Q: The target is a DNA-binding protein from Bacillaceae, with this sequence: MKEFVYIKPELKRKFIRECVLTSPEAIELLEISRPRLSKMIKDGKIEPAKKSDAISLFLKDDVLLKKEELIKLRKQFRPWETSKGEENDR

The starting minibinder is: ETIQAKANRALRMLIEMVAAGEANARAVRDLRALFDEILRDVRASGRPPTPIQQHIIDITRGFVAELERDLQ

Predicted complex (target, then binder):
């Protein structure tokens, strides 16, 4: 019986591919501007999994949850815009 | 503890293993136990997991199975 197992590089790559977004990917998924993403991070409304001066990485599930929250807020404050924003080919 | 909280905890355990590049046998057993708890709670709720929960379940299932195989 082994006491330890190493995480193979391919498994690490799969985790990153499936679970991690870059800032541009988060921006695209959330349908917001880069300055707005920066403000949300600064205000603690979304927390990057890793952040440096040049790049932020996000868990995909955190971004998806935030997207749901933004959709609800748009319906609450801008109901006239919600039908337009839901017609993408997802 | 809610299903969502358990799912979030499973994801954190996965992140820690990936960041460390290794896992001890106890950590793998703990992840298996947590995954099994999530599935039991989902079944007991009578509702399908949310899309976010299903994503975490799918990743955790594959990850823990691979690590268990490698521990043999």
């Amino acid at each position: 019986m082994k006491e330890f197992v190493y995480i193979k590089p391919e498994l690490k790559r799969k985790f990153i591919r499936e679970c991690v977004l870059t800032s541009p990917e988060a921006i695209e998924l959330l349908e917001i501007s880069r300055p707005r993403l920066s403000k949300m991070i600064k205000d603690g409304k979304i927390e990057p999994a890793k952040k440096s001066d040049a790049i932020s990485l996000f868990l995909k599930d955190d971004v998806l949850l935030k997207k749901e929250e933004l959709i609800k807020l748009r319906k609450q404050f801008r109901p006239w815009e919600t039908s337009k924003g839901e017609e993408n080919d997802r | 503890e809610t299903i969502q909280a358990k799912a979030n905890r499973a994801l954190r355990m996965l992140i820690e293993m990936v960041a460390a590049g290794e896992a001890n046998a106890r950590a793998v057993r703990d992840l298996r136990a947590l995954f099994d708890e999530i599935l039991r709670d989902v079944r007991a709720s009578g509702r399908p997991p949310t899309p976010i929960q299903q994503h975490i379940i799918d990743i955790t299932r594959g990850f823990v199975a691979e690590l268990e195989r490698d521990l043999q």

A: Every structure and effect described here comes from a computed model of the interface, not from measurement.

Q: The first step swaps binder Asn24 to Ser in the strand and Ile56 to Ala in helix 3. The old residues rest against target Phe4 and Asp61, respectively. What happens?

A: The design is predicted to bind far better and becomes the baseline. Ser24 still meets target Phe4, Ala56 only grazes Asp61, and binder Gln4, Asn8 and Leu11 now reach target Leu65, Asp62 and Leu59. Less bulk at position 56 may let helix 1 settle closer, though either swap could contribute.

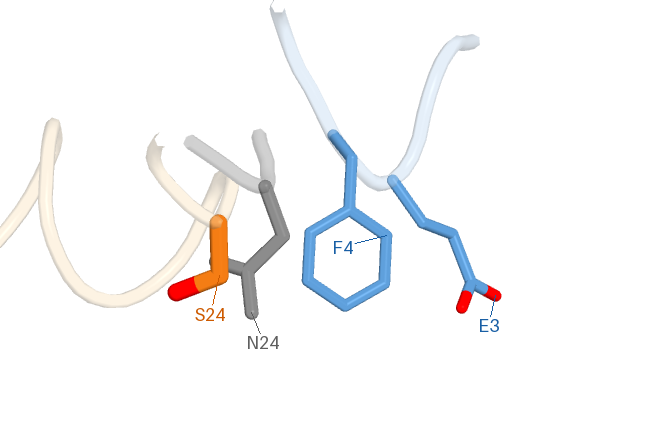
Binder Asn24 to Ser near target Glu3 and Phe4, with the old side chain gray, the new one orange and target residues blue. Dashes in these pictures mark polar contacts in a single prediction; a bond that most other predictions lack is treated as absent in the text.

Q: What about binder Gln4 to Met and Leu71 to Trp? Gln4, in helix 1, touches target Leu65; Leu71, in helix 3, lies against target Lys2, Phe4 and Val5.

A: Predicted binding is greatly reduced, so the baseline stays. Neither new residue can be placed reliably, which leaves the cause open.

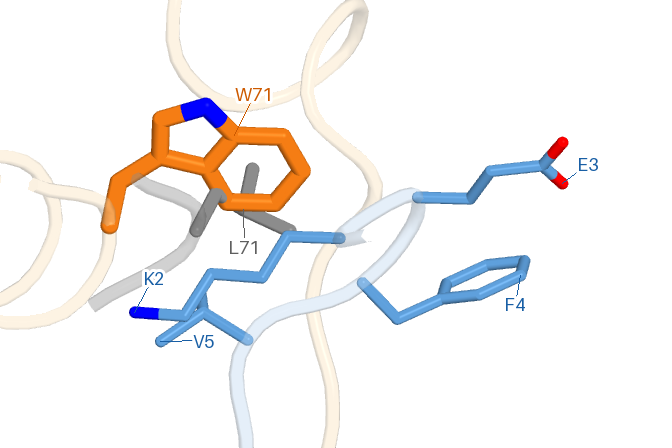
Binder Leu71 to Trp, with target Lys2, Glu3, Phe4 and Val5.

Q: Next come binder Val28 to Leu and Ile59 to His. Val28, in helix 2, has no consistent target contact; Ile59, in helix 3, meets target Glu18 and Cys19.

A: The modelled interface deteriorates sharply, and both are dropped. Leu28 still lacks a steady partner, His59 keeps only target Cys19, and binder Asn8 loses its hydrogen bond to target Asp62. Either swap might shift how the helices sit.

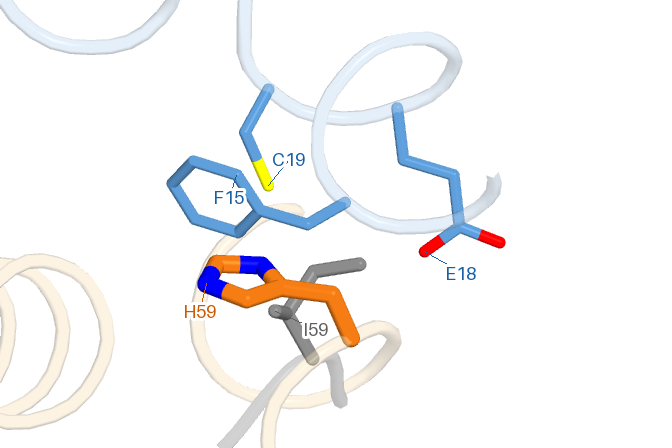
Binder Ile59 to His, with target Phe15, Glu18 and Cys19.

Q: And binder Leu11 to Ile with Phe63 to Tyr? The leucine, in helix 1, touches target Leu59 and Asp61; the phenylalanine, in helix 3, covers target Leu11 and Phe15.

A: This pair is predicted to bind worse and is set aside. Tyr63 adds hydrogen bonds to target Glu18 and the Phe15 backbone, but Ile11 merely brushes target Asp61, and binder Gln4, Asn8 and Arg12 lose contacts. Loosening helix 1 may outweigh the new bonds.

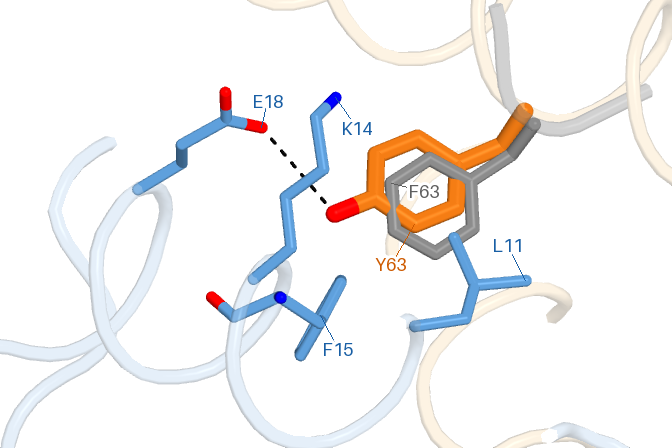
Binder Phe63 to Tyr, with target Leu11, Lys14, Phe15 and Glu18.

Q: In helix 1, how do Ile15 to Phe and Met17 to Leu fare? Binder Ile15 sits against target Phe15 and Leu59, while Met17 grazes target Ile7.

A: The modelled interface improves greatly, and both enter the baseline. Binder Phe15 spans target Phe15, Val20, Ala49 and Lys50, and binder Arg12 gains a hydrogen bond to the target Glu47 backbone. Leu17 remains peripheral, so the likelier cause is the ring filling a largely nonpolar patch, though this step cannot separate them.

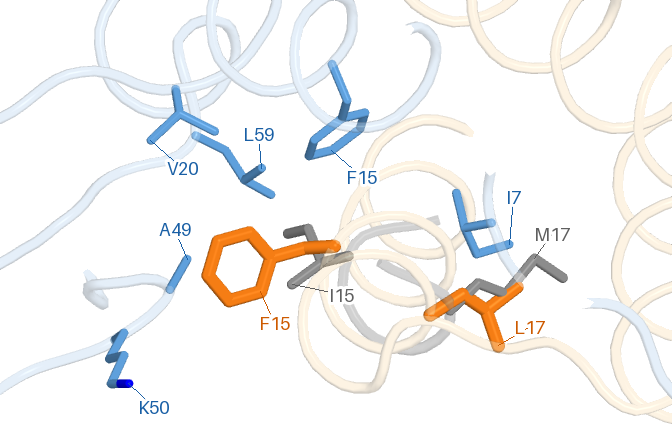
Binder Ile15 to Phe and Met17 to Leu, with target Ile7, Phe15, Val20, Ala49, Lys50 and Leu59.

Q: What of binder Leu17 to Tyr and Phe63 to Asp? Leu17 skims target Ile7, and Phe63 covers target Leu11 and Phe15.

A: They are predicted to diminish binding severely, so neither stays. Tyr17 leans on target Ile7. Asp63 keeps target Leu11 and forms a salt bridge with Lys14, but leaves target Phe15. Putting a charge against this nonpolar surface may cost more than the bridge returns.

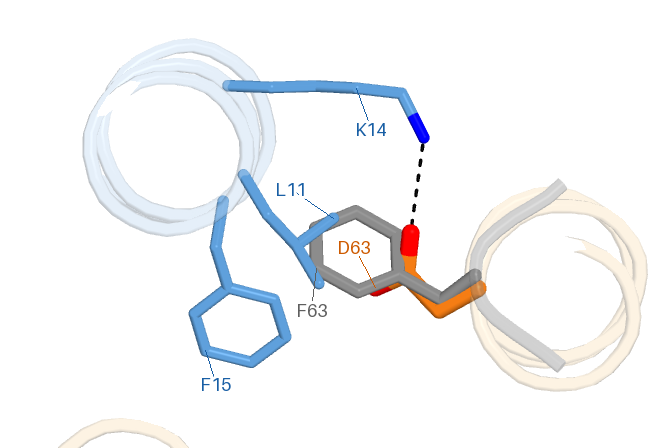
Binder Phe63 to Asp, with target Leu11, Lys14 and Phe15.

Q: Now binder Gln4 to Met comes with Ala56 to Gly. Gln4 contacts target Leu65, and Ala56 lightly touches target Asp61.

A: Predicted binding is reduced, and the baseline holds. The contacts stay the same and do not explain it. Glycine's flexibility might destabilize helix 3.

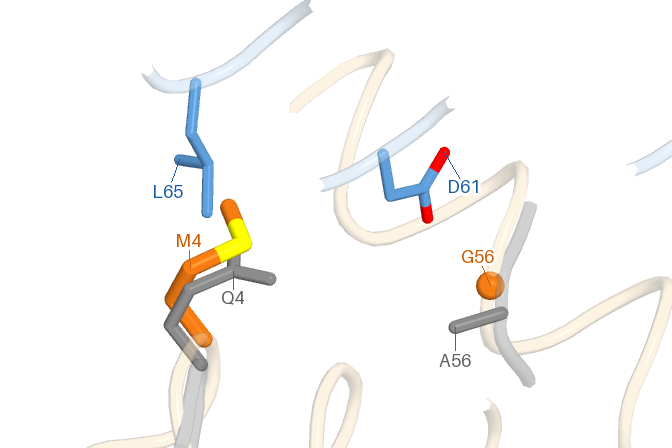
Binder Gln4 to Met and Ala56 to Gly, with target Asp61 and Leu65.

Q: Suppose Gln4 to Met, beside target Leu65, is paired with Val18 to Leu? Binder Val18, in helix 1, meets target Lys12 and Phe15.

A: That design is predicted to bind much worse and is discarded. Met4 retains target Leu65, while Leu18 keeps target Phe15 but trades Lys12 for Ile7. Leucine may be too long here, although Met4 could share the cost.

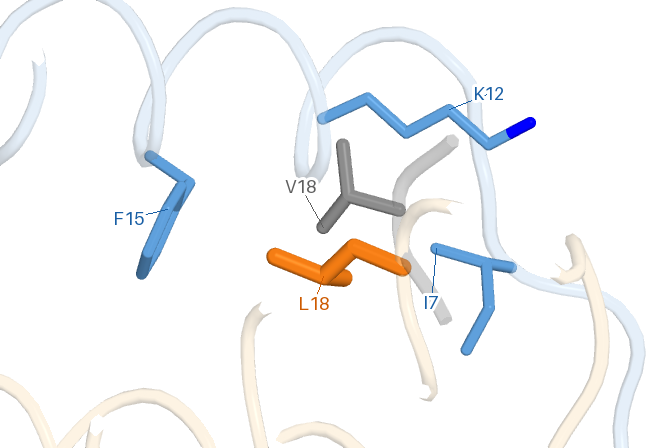
Binder Val18 to Leu, with target Ile7, Lys12 and Phe15.

Q: In helix 3, what about Ile52 to Lys and His55 to Arg? Binder Ile52 lies across target Asp61, Leu64 and Leu65; His55 hydrogen-bonds to target Asp61 and the Glu18 backbone.

A: The modelled interface deteriorates greatly, leaving the baseline in place. Lys52 retains only target Leu64. Arg55 keeps the backbone bond and forms a salt bridge with target Asp61, but sits close to the positive Lys60. Lost nonpolar packing and charge repulsion are both plausible causes.

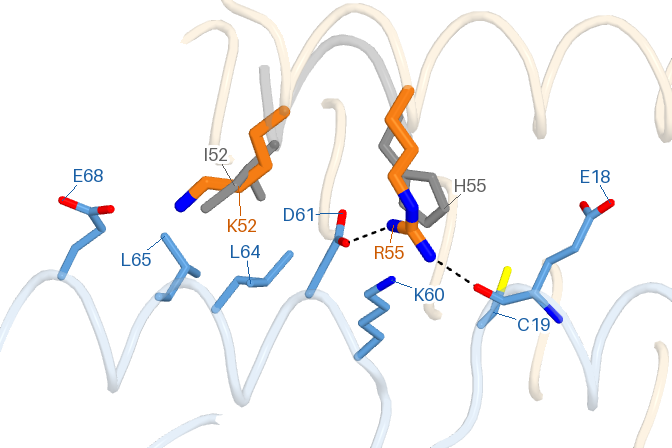
Binder Ile52 to Lys and His55 to Arg, with target Glu18, Lys60, Asp61, Leu64 and Leu65.

Q: And binder Val18 to Trp with Gly21 to Tyr? Val18 touches target Lys12 and Phe15; Gly21, in a loop, shares a backbone hydrogen bond with target Ile7.

A: Predicted binding is sharply reduced, and neither is kept. Trp18 adds target Ile16 and hydrogen bonds with Lys12, while Tyr21 keeps the backbone bond and reaches target Tyr6. However, binder Gln4, Asn8 and Leu11 lose contacts, suggesting that bulk at one end of helix 1 dislodges the other.

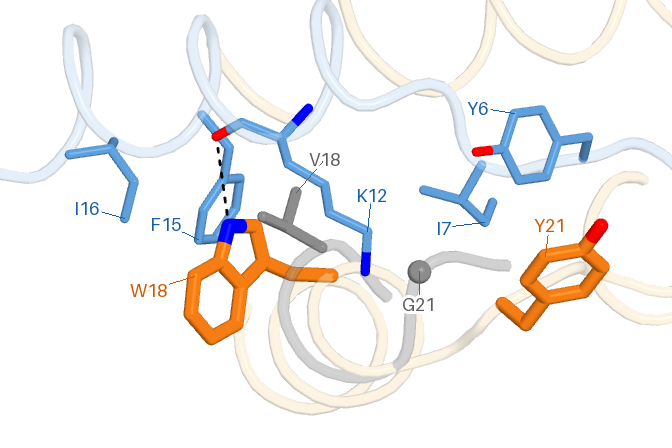
Binder Val18 to Trp and Gly21 to Tyr, with target Tyr6, Ile7, Lys12, Phe15 and Ile16.

Q: Next are binder Arg12 to Lys and Glu66 to Val. Arg12, in helix 1, touches target Leu59, bonds to the Glu47 backbone and forms a salt bridge with Asp62. Glu66, in helix 3, bridges to target Lys8 and touches target Leu11.

A: Predicted binding is essentially unchanged, so the baseline stands. Lys12 and Val66 keep only the packing against target Leu59 and Leu11. The lost polar links may be worth little, as often happens where water competes for them.

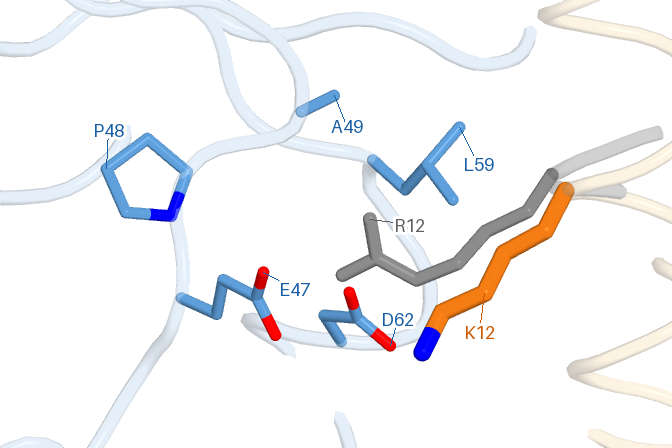
Binder Arg12 to Lys, with target Glu47, Ala49, Leu59 and Asp62.

Q: How about binder Gly21 to Asp and Ile52 to Ala? Gly21 bonds to the target Ile7 backbone, and Ile52 covers target Asp61, Leu64 and Leu65.

A: The pair is predicted to diminish binding greatly and is dropped. Asp21 keeps the backbone bond and adds a salt bridge with target Lys12, but Ala52 reaches only target Leu65, and binder Asn8 and Arg12 lose contacts. Alanine may be too small, and the loop may need glycine's flexibility.

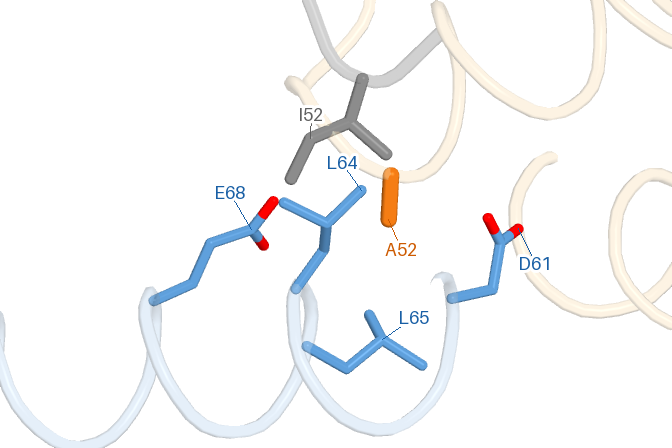
Binder Ile52 to Ala, with target Asp61, Leu64, Leu65 and Glu68.

Q: What follows from binder Gln4 to Leu and Phe15 to Met? Gln4 meets target Leu65, and the ring spans target Phe15, Val20, Ala49 and Lys50.

A: This variant is predicted to bind far worse and is not kept. Leu4 holds target Leu65, while Met15 touches target Phe15 and Leu59 but misses the ring's other partners. Binder Arg12, Ile52 and His55 also lose contacts. A flexible chain probably fills the patch less well.

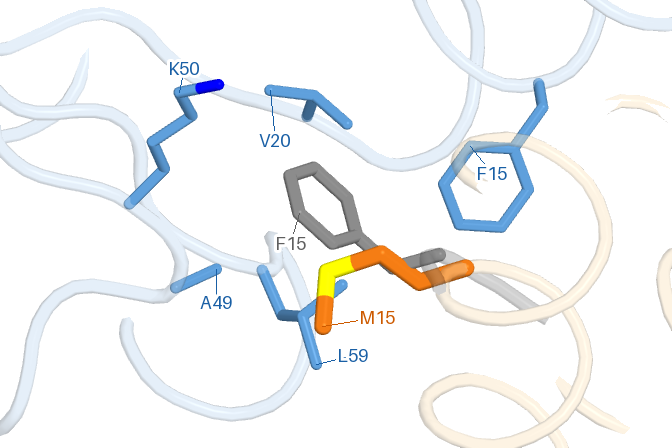
Binder Phe15 to Met, with target Phe15, Val20, Ala49, Lys50 and Leu59.

Q: In helix 1, what about Arg12 to Met and Leu14 to Gln? Binder Arg12 engages target Glu47, Leu59 and Asp62; Leu14 rests on target Phe15.

A: Predicted binding is improved, and both join the baseline. Met12 gives up the polar links and lies against target Ala49 and Leu59, while Gln14 keeps target Phe15. Binder Val18 gains target Ile16, although binder Phe63 leaves target Phe15. Methionine may suit its nonpolar neighbours better than arginine or lysine does, but Gln14 could also contribute.

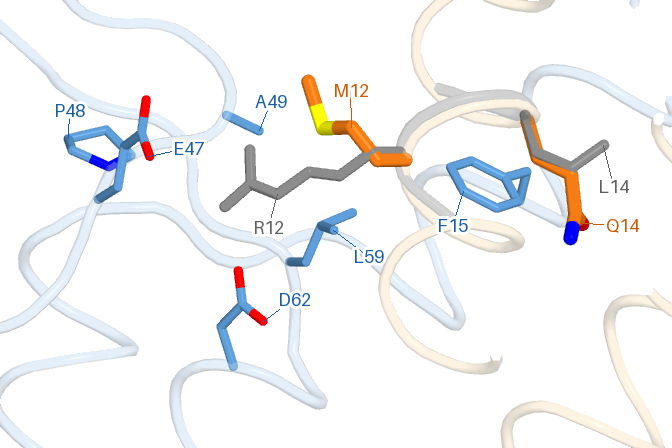
Binder Arg12 to Met and Leu14 to Gln, with target Phe15, Glu47, Ala49, Leu59 and Asp62.

Q: And binder Phe15 to Leu with Leu17 to Met? The ring now contacts target Phe15, Val20, Ala49, Lys50 and Leu59; Leu17 grazes target Ile7.

A: The modelled interface deteriorates, so the baseline stays. Met17 sits more fully on target Ile7, but Leu15 retains only target Phe15, and binder Met12 loses target Ala49. Leucine seems too small to replace the ring.

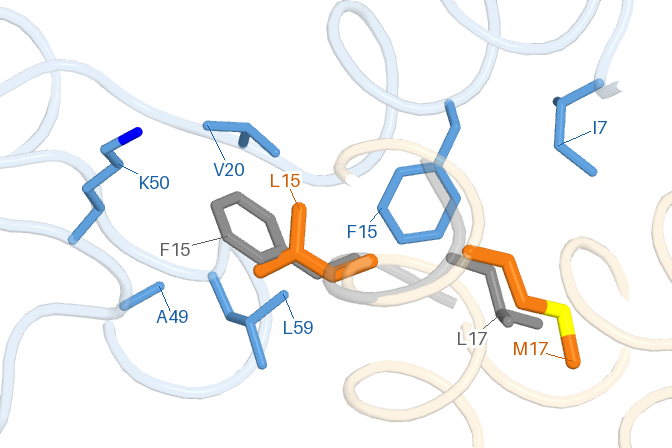
Binder Phe15 to Leu and Leu17 to Met, with target Ile7, Phe15, Val20, Ala49, Lys50 and Leu59.

Q: How do binder Ala25 to Ile and Ile59 to Glu fare? Ala25, in helix 2, touches target Glu3 and shares a backbone hydrogen bond with it; Ile59 meets target Phe15, Glu18 and Cys19.

A: Predicted binding is about the same, and neither is adopted. Ile25 preserves the alanine's contacts. Glu59 leaves target Phe15 and forms a salt bridge with Lys14 while lying near the negative Glu18, and binder Leu71 loses target Lys2 and Phe4. Gains and losses may cancel.

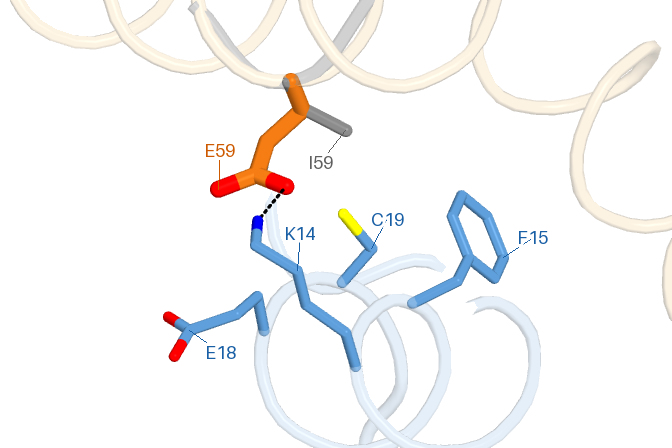
Binder Ile59 to Glu, with target Lys14, Phe15, Glu18 and Cys19.

Q: Which design ranks highest overall?

A: The one carrying Arg12 to Met, Leu14 to Gln, Ile15 to Phe, Met17 to Leu, Asn24 to Ser and Ile56 to Ala. It is predicted to bind far better than the start, with a confidently modelled interface. Its sequence is: ETIQAKANRALMMQFELVAAGEASARAVRDLRALFDEILRDVRASGRPPTPIQQHAIDITRGFVAELERDLQ

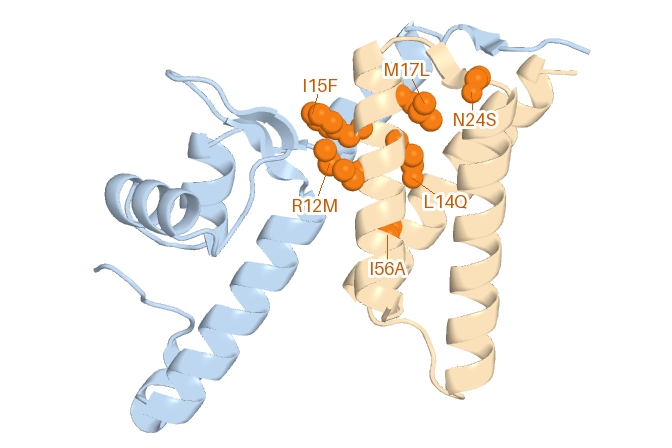
The whole final complex, with the target pale blue, the binder pale orange and side chains that differ from the start as orange spheres.

Q: What does this target want from a binder?

A: The swaps come in pairs, so preferences at single positions are inferences. On binder helix 1, the predictions favor an aromatic ring at 15 for the patch around target Phe15, Val20 and Ala49, methionine at 12 beside target Leu59, and compact valine at 18. They also favor keeping binder Gln4, Asn8 and Leu11 in contact.

On helix 3, they favor isoleucine at 52 against target Leu64 and Leu65, hydrogen-bonding histidine at 55, small alanine at 56, phenylalanine at 63 against target Leu11, and leucine at 71. Binder Gly21, Ala23 and Ala25 supply backbone hydrogen bonds to target Ile7, Val5 and Glu3.

The predictions disfavor extra bulk at binder positions 18 and 21, glycine at 56, and charged replacements at 52, 55 or 63. An added salt bridge does not appear to make up for lost nonpolar packing.